Mutating a minibinder against a fibronectin type III domain-containing protein

The target is a fibronectin type III domain-containing protein from Chitinophagaceae.

Target sequence: MKALILLTGIALFTSGFISNEFDRSSTAVEKKAKPSNQHFNYFRAHRMANDASLNWSVGNPMDAASFMILFSYDSQYWYEVETIPATGASVYKYRDVTCQPGTTHYKIVAIQKDLSTVESTVEVVKIVKRG

Starting minibinder: GMERLVRRARDLRRRLLARMRARGRPSRRARAIFRELVYLLFNAEQYSPADFERRYRELAAAVRRLDQ

The two are predicted to dock like this:
């Protein structure tokens, strides 16, 4: 449950106490689905020298708060490189300079302003050691 | 306690990543240290606070030596 611990920390950042007044007055009206229908239009990863180049696009860019960059060796245990803030852009590029030779699985988790999460598909990068 | 130690290790991870990016071509040693730090953080619940701190200090020293 390592990823759960990280999400708990992020949730404390994004709650924003000033908006509590709006919650009281809008409970019935705000029940309409705010689209928690964030989605990845694509997620691609490929080798770039000894690094992995990650590229993705999201359909609702203003709903995103941040993105977790996760890697795995087996798609079972996911490790965090970092979490980067959303900028309002629909398209992102990220270079993972921390990867090792071999096969690395990547996944992006979009953390929404409402604290829900959406995961990308998994991409696999193979870095062959030359030497 | 343990919560403070984990925060300190996350800070080290963030600083190491920033350093690796600034250099443009991080060494195999830097990448290995990063992996070990990620592993320490992932497995934090398996450590006593003393063992965690000991491992943290080893990795922090290794990070400092990357400039030398």
């Amino acid at each position: 449950m390592k990823a759960l611990i990280l999400l708990t920390g992020i949730a404390l950042f994004t709650s924003g106490f000033i908006s509590n007044e709006f919650d009281r007055s809008s409970t019935a009206v705000e029940k309409k689905a705010k689209p928690s229908n964030q989605h990845f239009n694509y997620f691609r990863a490929h080798r770039m020298a000894n690094d992995a180049s990650l590229n993705w696009s999201v359909g609702n860019p203003m709903d995103a708060a941040s993105f977790m960059i996760l890697f795995s060796y087996d798609s079972q245990y996911w490790y965090e490189v970092e979490t980067i803030p959303a900028t309002g852009a629909s398209v992102y590029k990220y270079r993972d300079v921390t990867c090792q030779p071999g096969t690395t699985h990547y996944k992006i988790v979009a953390i929404q302003k409402d604290l829900s999460t959406v995961e990308s598909t998994v991409e696999v990068v193979k870095i062959v050691k030359r030497g | 306690g343990m919560e403070r130690l984990v925060r300190r290790a996350r800070d080290l991870r963030r600083r190491l990543l920033a350093r690796m990016r600034a250099r443009g071509r991080p060494s195999r040693r830097a990448r290995a240290i990063f992996r070990e730090l990620v592993y320490l953080l992932f497995n934090a619940e398996q450590y006593s606070p003393a063992d965690f701190e000991r491992r943290y200090r080893e990795l922090a020293a290794a990070v400092r030596r990357l400039d030398q």

All structures and binding outcomes here are computed predictions, not measurements.

The first candidate combines R13Y, R31K and N43E. Binder Arg13 forms a salt bridge and a backbone hydrogen bond with target Glu80. Binder Arg31 pairs with target Asp51, rests against Asn50 and Thr98, and hydrogen-bonds to the backbone of Asn50, Val97 and Cys99. Binder Asn43 has no steady contact. How is predicted binding affected?

Result: Very negatively, and no reliable pose emerges. Lysine keeps the charge but may be unable to reproduce arginine's hydrogen-bond network, though any of the mutations could be responsible.

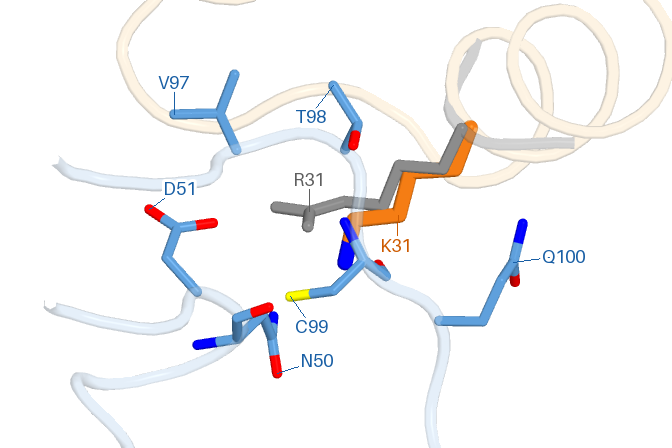
R31K near target Asn50, Asp51 and Val97 to Gln100, with the old side chain gray, the new one orange and target residues blue. Here and below, any dashes link polar atoms that lie close in one sampled model; the discussion ignores those that don't recur across predictions.

Binder Leu17, in the first helix, lies against target Val81 and Glu82. Does L17Y leave predicted binding intact?

Result: No, it badly impairs it, leaving the binder's placement uncertain. Tyrosine is probably too bulky for the space against this target strand.

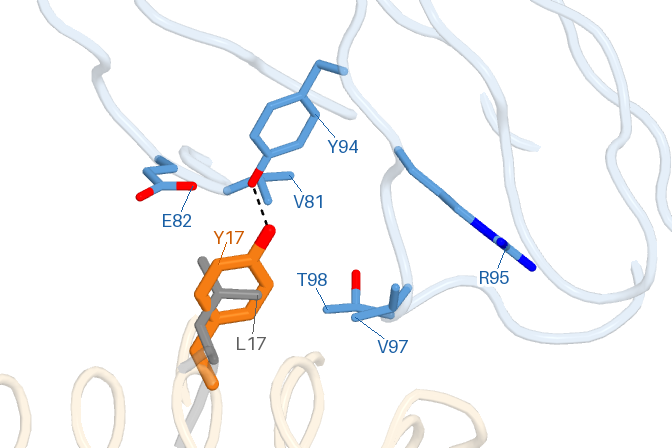
L17Y near target Val81, Glu82 and Tyr94.

Binder Phe42, in the second helix, leans on target Tyr77 and Tyr79, while neighboring Asn43 makes no lasting contact. Would you expect F42A with N43H to help engage the target?

Result: No, they should greatly hinder engagement. The binder sits differently, with both new residues against target Tyr73. Alanine may be too small to cover the original tyrosines, but its effect is not separated from the histidine's.

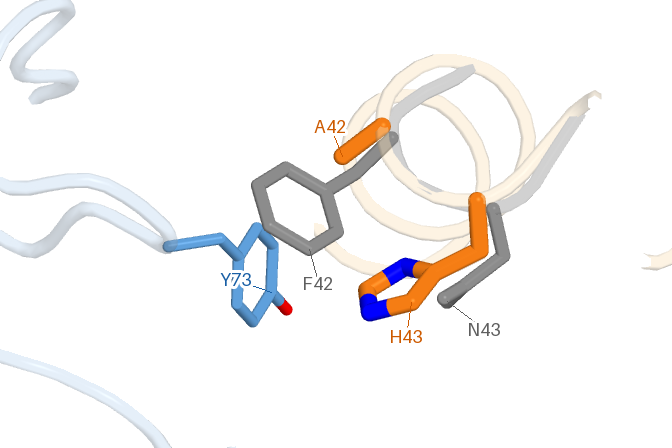
F42A and N43H beside target Tyr73.

R13Y now comes alone, replacing the binder arginine that pairs with target Glu80. Would ordering it give a better predicted binder?

Result: No, a far worse one. In a different pose, the tyrosine only grazes target Ile10 and Tyr79. A flexible, positive side chain seems to suit the acidic strand better than a rigid ring, and this mutation could by itself explain the first candidate's loss.

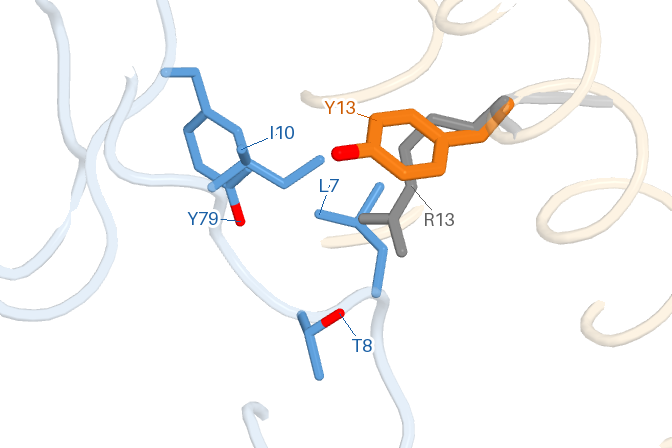
R13Y near target Ile10 and Tyr79.

F42D puts aspartate in place of the binder ring lying on target Tyr77 and Tyr79. How would it change the modelled interaction?

Result: It would weaken it sharply, with no dependable pose. A short, charged side chain probably gives these aromatic rings little to pack against and is costly to shield from water.

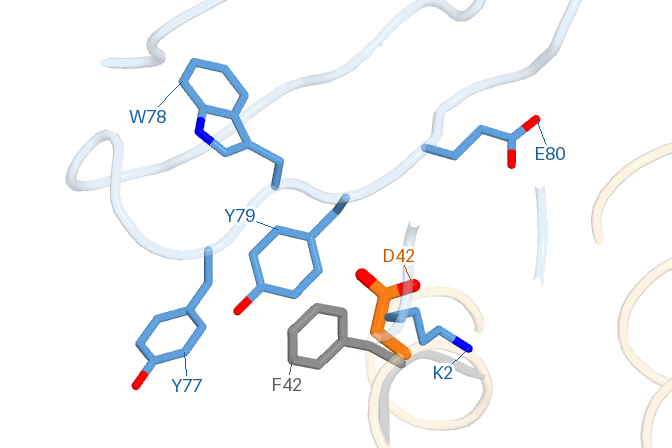
F42D near target Tyr77, Trp78 and Tyr79.

Binder Arg25, in the loop after the first helix, and Pro49, in the third helix, both lack steady target contacts. How is predicted binding affected by R25N with P49E?

Result: Positively, and this becomes the working design. The pose shifts and binder Asn25 hydrogen-bonds to target Asn50, while binder Glu49 makes no lasting contact. The new bond is a plausible cause, although neither mutation is tried alone.

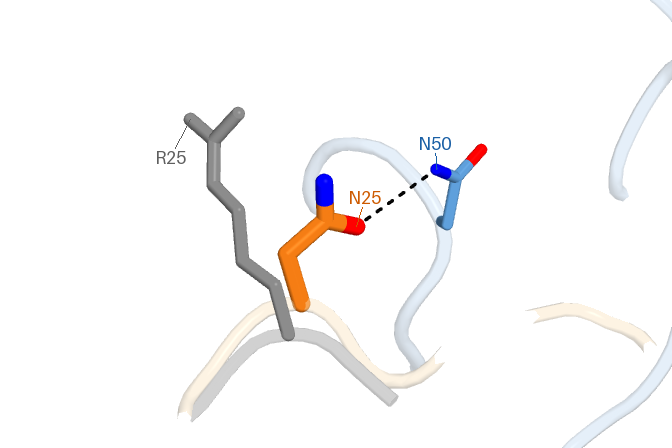
R25N beside target Asn50.

The next candidate pairs R31W, at the binder arginine linking target Asp51 to nearby loop backbone, with N43L, at a binder position without steady contact. Does it leave predicted binding intact?

Result: No, it severely impairs it, and no convincing pose is found. Tryptophan lacks the charge and most of the hydrogen-bond donors, making it the likelier culprit.

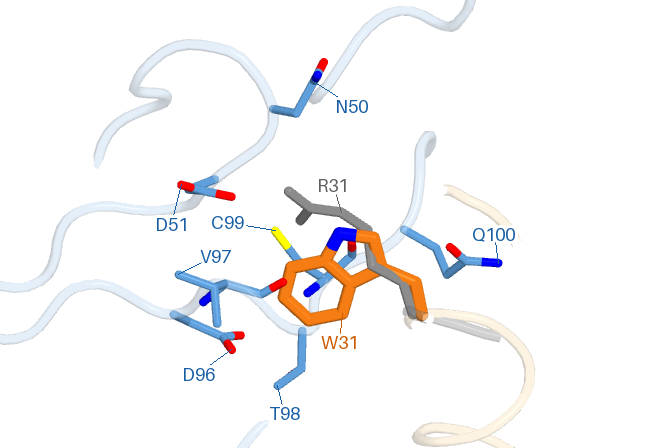
R31W near target Asn50, Asp51 and Asp96 to Gln100.

Binder Arg8 has no steady contact, Asn25 bonds to target Asn50, and Phe42 now rests on target Tyr79. Would you expect R8A, N25R and F42H together to help engagement?

Result: No, they should hinder it greatly. The binder adopts another pose, with Arg25 brushing target Glu82, His42 against target Tyr73, and Ala8 making no steady contact. Losing the bond to target Asn50 may contribute, but the effects cannot be separated.

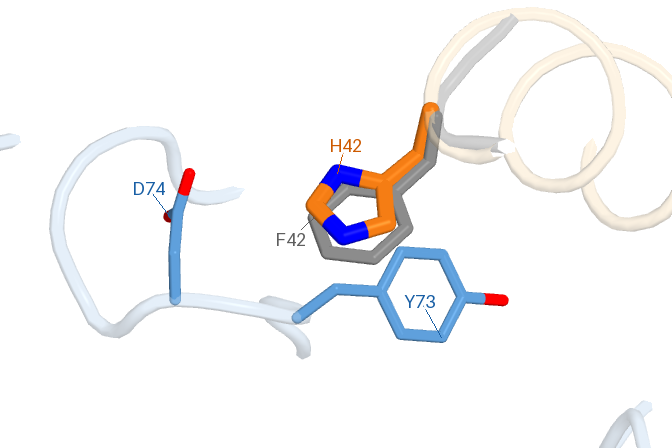
F42H near target Tyr73 and Asp74.

Binder Met20 touches target Val97 and Thr98, and binder Pro26 also meets Val97. Would ordering M20T with P26W give a better predicted binder?

Result: No, a much worse one, with no trustworthy placement. Threonine may fall short of the target loop, or tryptophan may crowd it and reshape the binder's own loop.

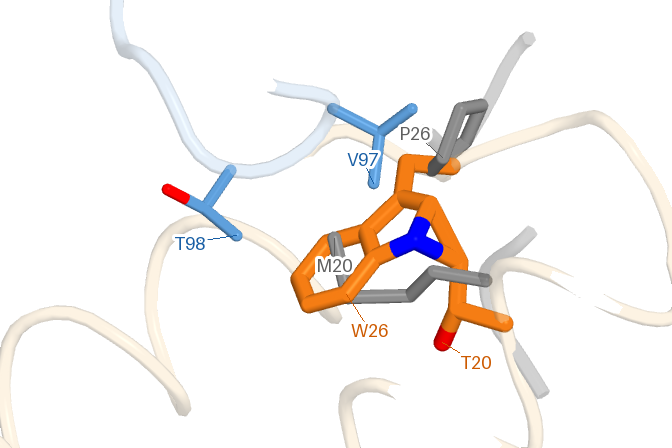
P26W and M20T near target Val97 and Thr98.

Binder Arg21 pairs with target Glu82, packs against and hydrogen-bonds to Tyr94, and bonds to the Arg95 backbone. Binder Arg31 holds target Asp51 and nearby backbone, and binder Arg35 touches target Gln100. How would R21E, R31I and R35E change the modelled interaction?

Result: They would weaken it drastically, leaving no reliable pose. Swapping positive side chains for acidic or nonpolar ones probably suits this carboxylate-bearing surface poorly, though no single mutation can be blamed.

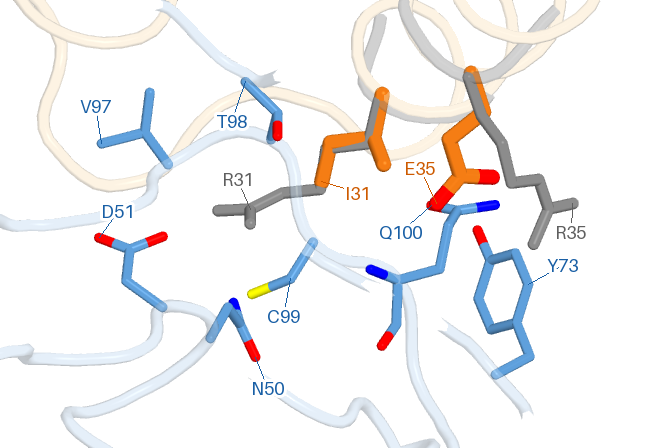
R31I and R35E near target Asp51, Tyr73, Thr98 and Gln100.

Binder Arg13 engages target Glu80, Pro26 touches target Val97, and Leu41 has no steady partner. How is predicted binding affected by R13H, P26T and L41I?

Result: Very negatively, and the pose is unresolved. Histidine is shorter than arginine and mostly neutral, while threonine relaxes the loop constraint that proline imposes. Either could matter, as could the isoleucine.

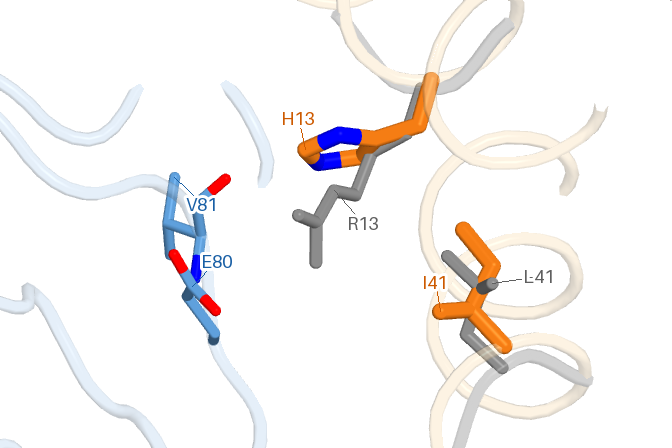
R13H and L41I, with target Glu80 and Val81.

R31Y alone replaces the binder arginine that bonds to target Asp51 and the backbone of Asn50, Val97 and Cys99. Does it leave predicted binding intact?

Result: No, it impairs it severely, with no credible pose. This isolates the position, and suggests that a ring with a hydroxyl cannot replace a charged group donating hydrogen bonds in several directions.

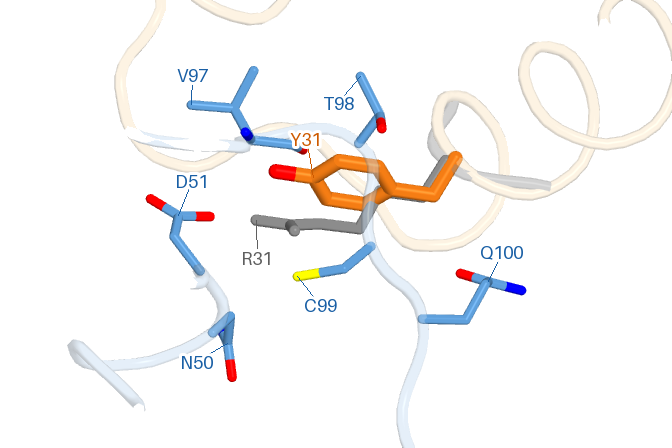
R31Y near target Asn50, Asp51, Val97 and Cys99.

Binder Arg35 touches target Gln100, Leu41 has no steady contact, and Phe42 lies on target Tyr79. Would you expect R35K, L41E and F42L to help engagement?

Result: No, engagement seems about the same, and the working design stays. Binder Lys35 meets target Phe71 and Gln100 and hydrogen-bonds to Thr98. Binder Leu42 covers target Leu12 and Tyr79, while Glu41 finds no steady partner. Elsewhere, binder Arg13 trades its bonds with target Glu80 for one to the Val81 backbone, and binder Arg21 loses its salt bridge. Gains and losses may cancel.

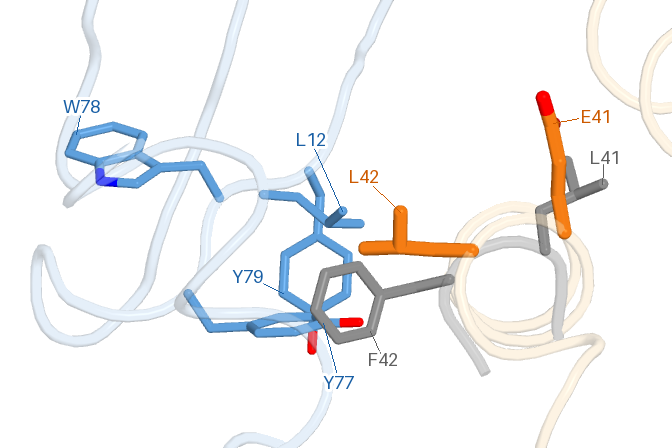
F42L and L41E, with target Leu12, Tyr77 and Tyr79.

Binder Phe34, in the second helix, sits against target Val81 and Thr98. Would ordering F34M give a better predicted binder?

Result: No, a far worse one. The pose shifts, and methionine keeps target Thr98 but loses Val81. The broad, rigid ring seems needed to span the target's strand and loop, which hydrophobicity alone does not ensure.

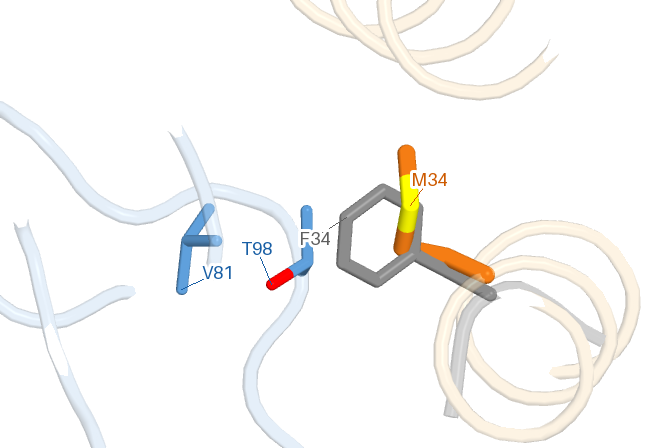
F34M near target Val81 and Thr98.

R21L replaces the binder arginine that engages target Glu82, Tyr94 and Arg95, and R31T replaces the one at target Asp51. How would they change the modelled interaction?

Result: They would weaken it greatly, and the binder has no dependable placement. Neither new side chain can form a salt bridge. Since position 31 is already known to be sensitive, this says little about position 21 itself.

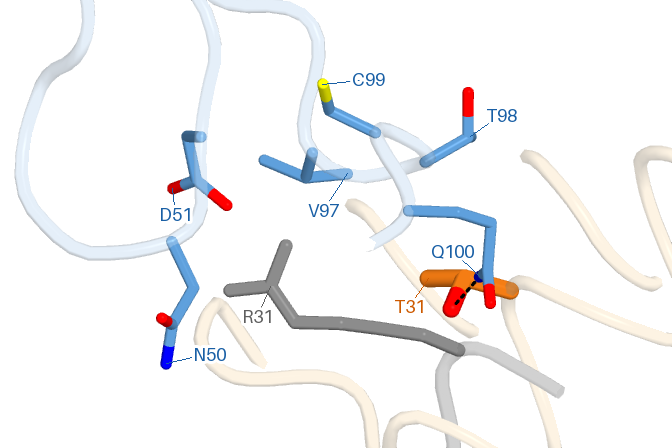
R31T near target Asn50, Asp51 and Val97 to Gln100.

Binder Pro26 touches target Val97, Arg31 bonds to target Asp51 and nearby backbone, and Phe34 spans target Val81 and Thr98. How is predicted binding affected by P26A, R31W and F34I?

Result: Very negatively, with no reliable pose. All of them alter residues facing the target loop around Val97 and Thr98, so lost packing and lost hydrogen bonds may compound.

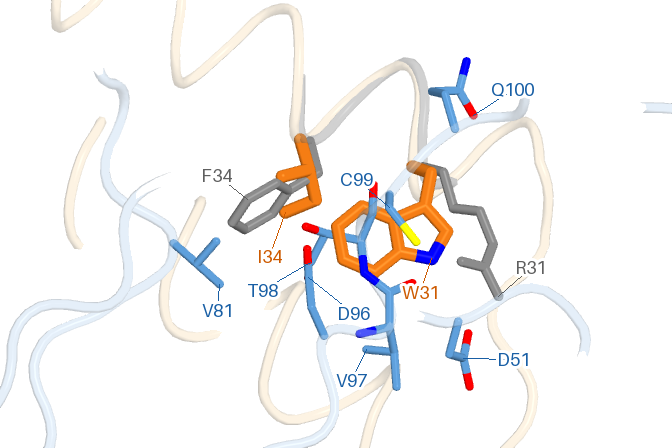
R31W and F34I near target Asp51, Val81, Val97 and Thr98.

Binder Arg13 still has its salt bridge and backbone hydrogen bond with target Glu80. Does R13K leave predicted binding intact?

Result: Yes, and it improves it, giving a new working design. Lysine hydrogen-bonds to the backbone of target Glu80 and Val81, although the salt bridge goes and binder Leu17 loses touch with Val81. Its compact, charged tip may fit the strand's carbonyls better.

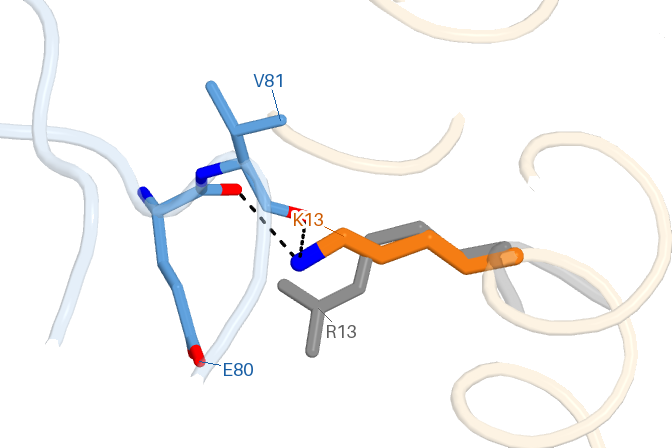
R13K beside target Glu80 and Val81.

Binder Phe42 is again against target Tyr77 and Tyr79. Would you expect F42H, on its own, to help engagement?

Result: No, engagement seems essentially unaffected, and phenylalanine stays. Histidine keeps target Tyr79 but not Tyr77, suggesting that a moderately sized, uncharged side chain on Tyr79 suffices. The earlier loss involving F42H may therefore reflect its companion mutations or the different background.

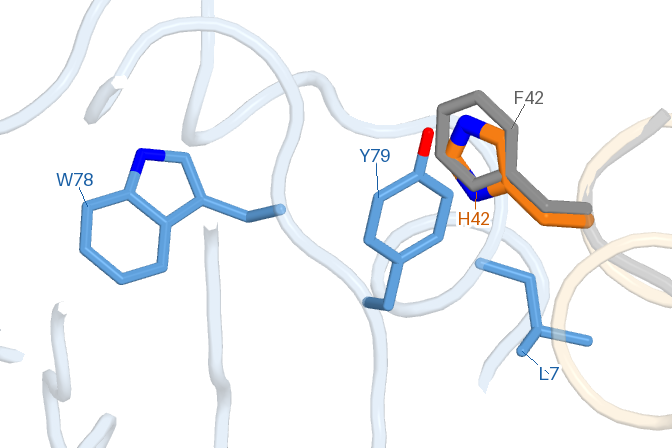
F42H near target Leu7, Trp78 and Tyr79.

Binder Gly1, Asn43 and Leu66 all lack steady target contacts. Would ordering G1S, N43D and L66V together give a better predicted binder?

Result: Yes, a better one, and all are kept. None of the new residues makes a steady contact, but binder Tyr39 gains a hydrogen bond to target Tyr73. The effect appears indirect, and the contacts do not reveal which mutation causes it.

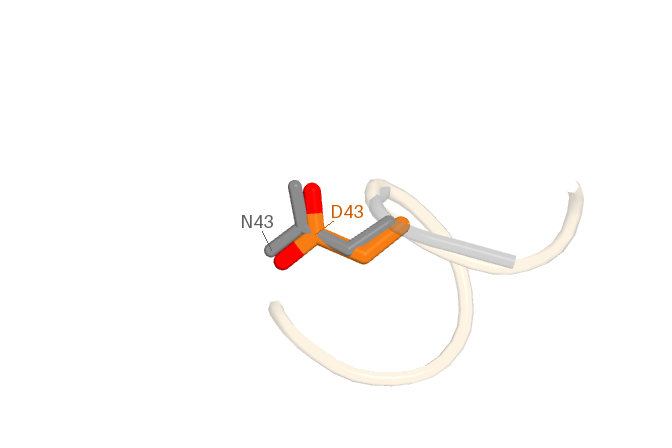
N43D, with no target residue close enough to be drawn.

This last working design is the best overall, carrying G1S, R13K, R25N, N43D, P49E and L66V. It is predicted to bind far better than the starting design, with a confidently modelled interface.

Final minibinder: SMERLVRRARDLKRRLLARMRARGNPSRRARAIFRELVYLLFDAEQYSEADFERRYRELAAAVRRVDQ

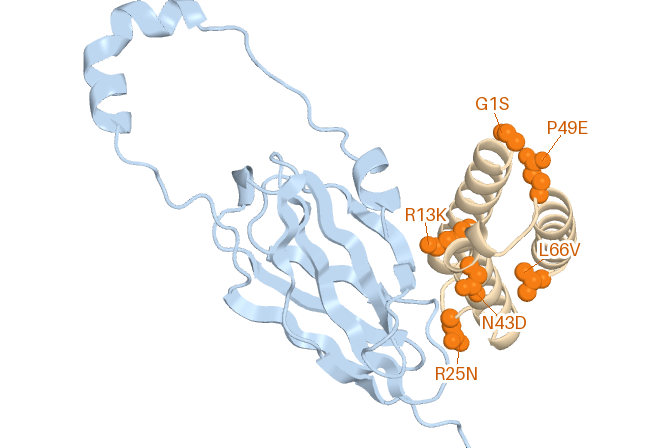
The final complex, with the target pale blue, the binder pale orange and side chains that differ from the start as orange spheres.

For this target, the predictions favor positive hydrogen-bond donors around well-fitted nonpolar residues. Keep binder Arg31 for target Asp51 and the surrounding loop backbone, since every candidate replacing it fares far worse. Binder position 13 prefers lysine against the backbone of target Glu80 and Val81. Binder Leu17 and Phe34 appear to need their particular shapes, and position 42 accepts phenylalanine, histidine or, in combination, leucine on target Tyr79.

Other binder contacts look worth keeping, though none is tested alone: Arg21 at target Glu82 and Tyr94, Met20 and Pro26 at target Val97, Asn25 at target Asn50, Arg35 at target Thr98 and Gln100, and Val38 and Tyr39 on target Tyr79. The predictions argue against tyrosine at binder positions 13, 17 and 31, methionine at 34, and aspartate or possibly alanine at 42.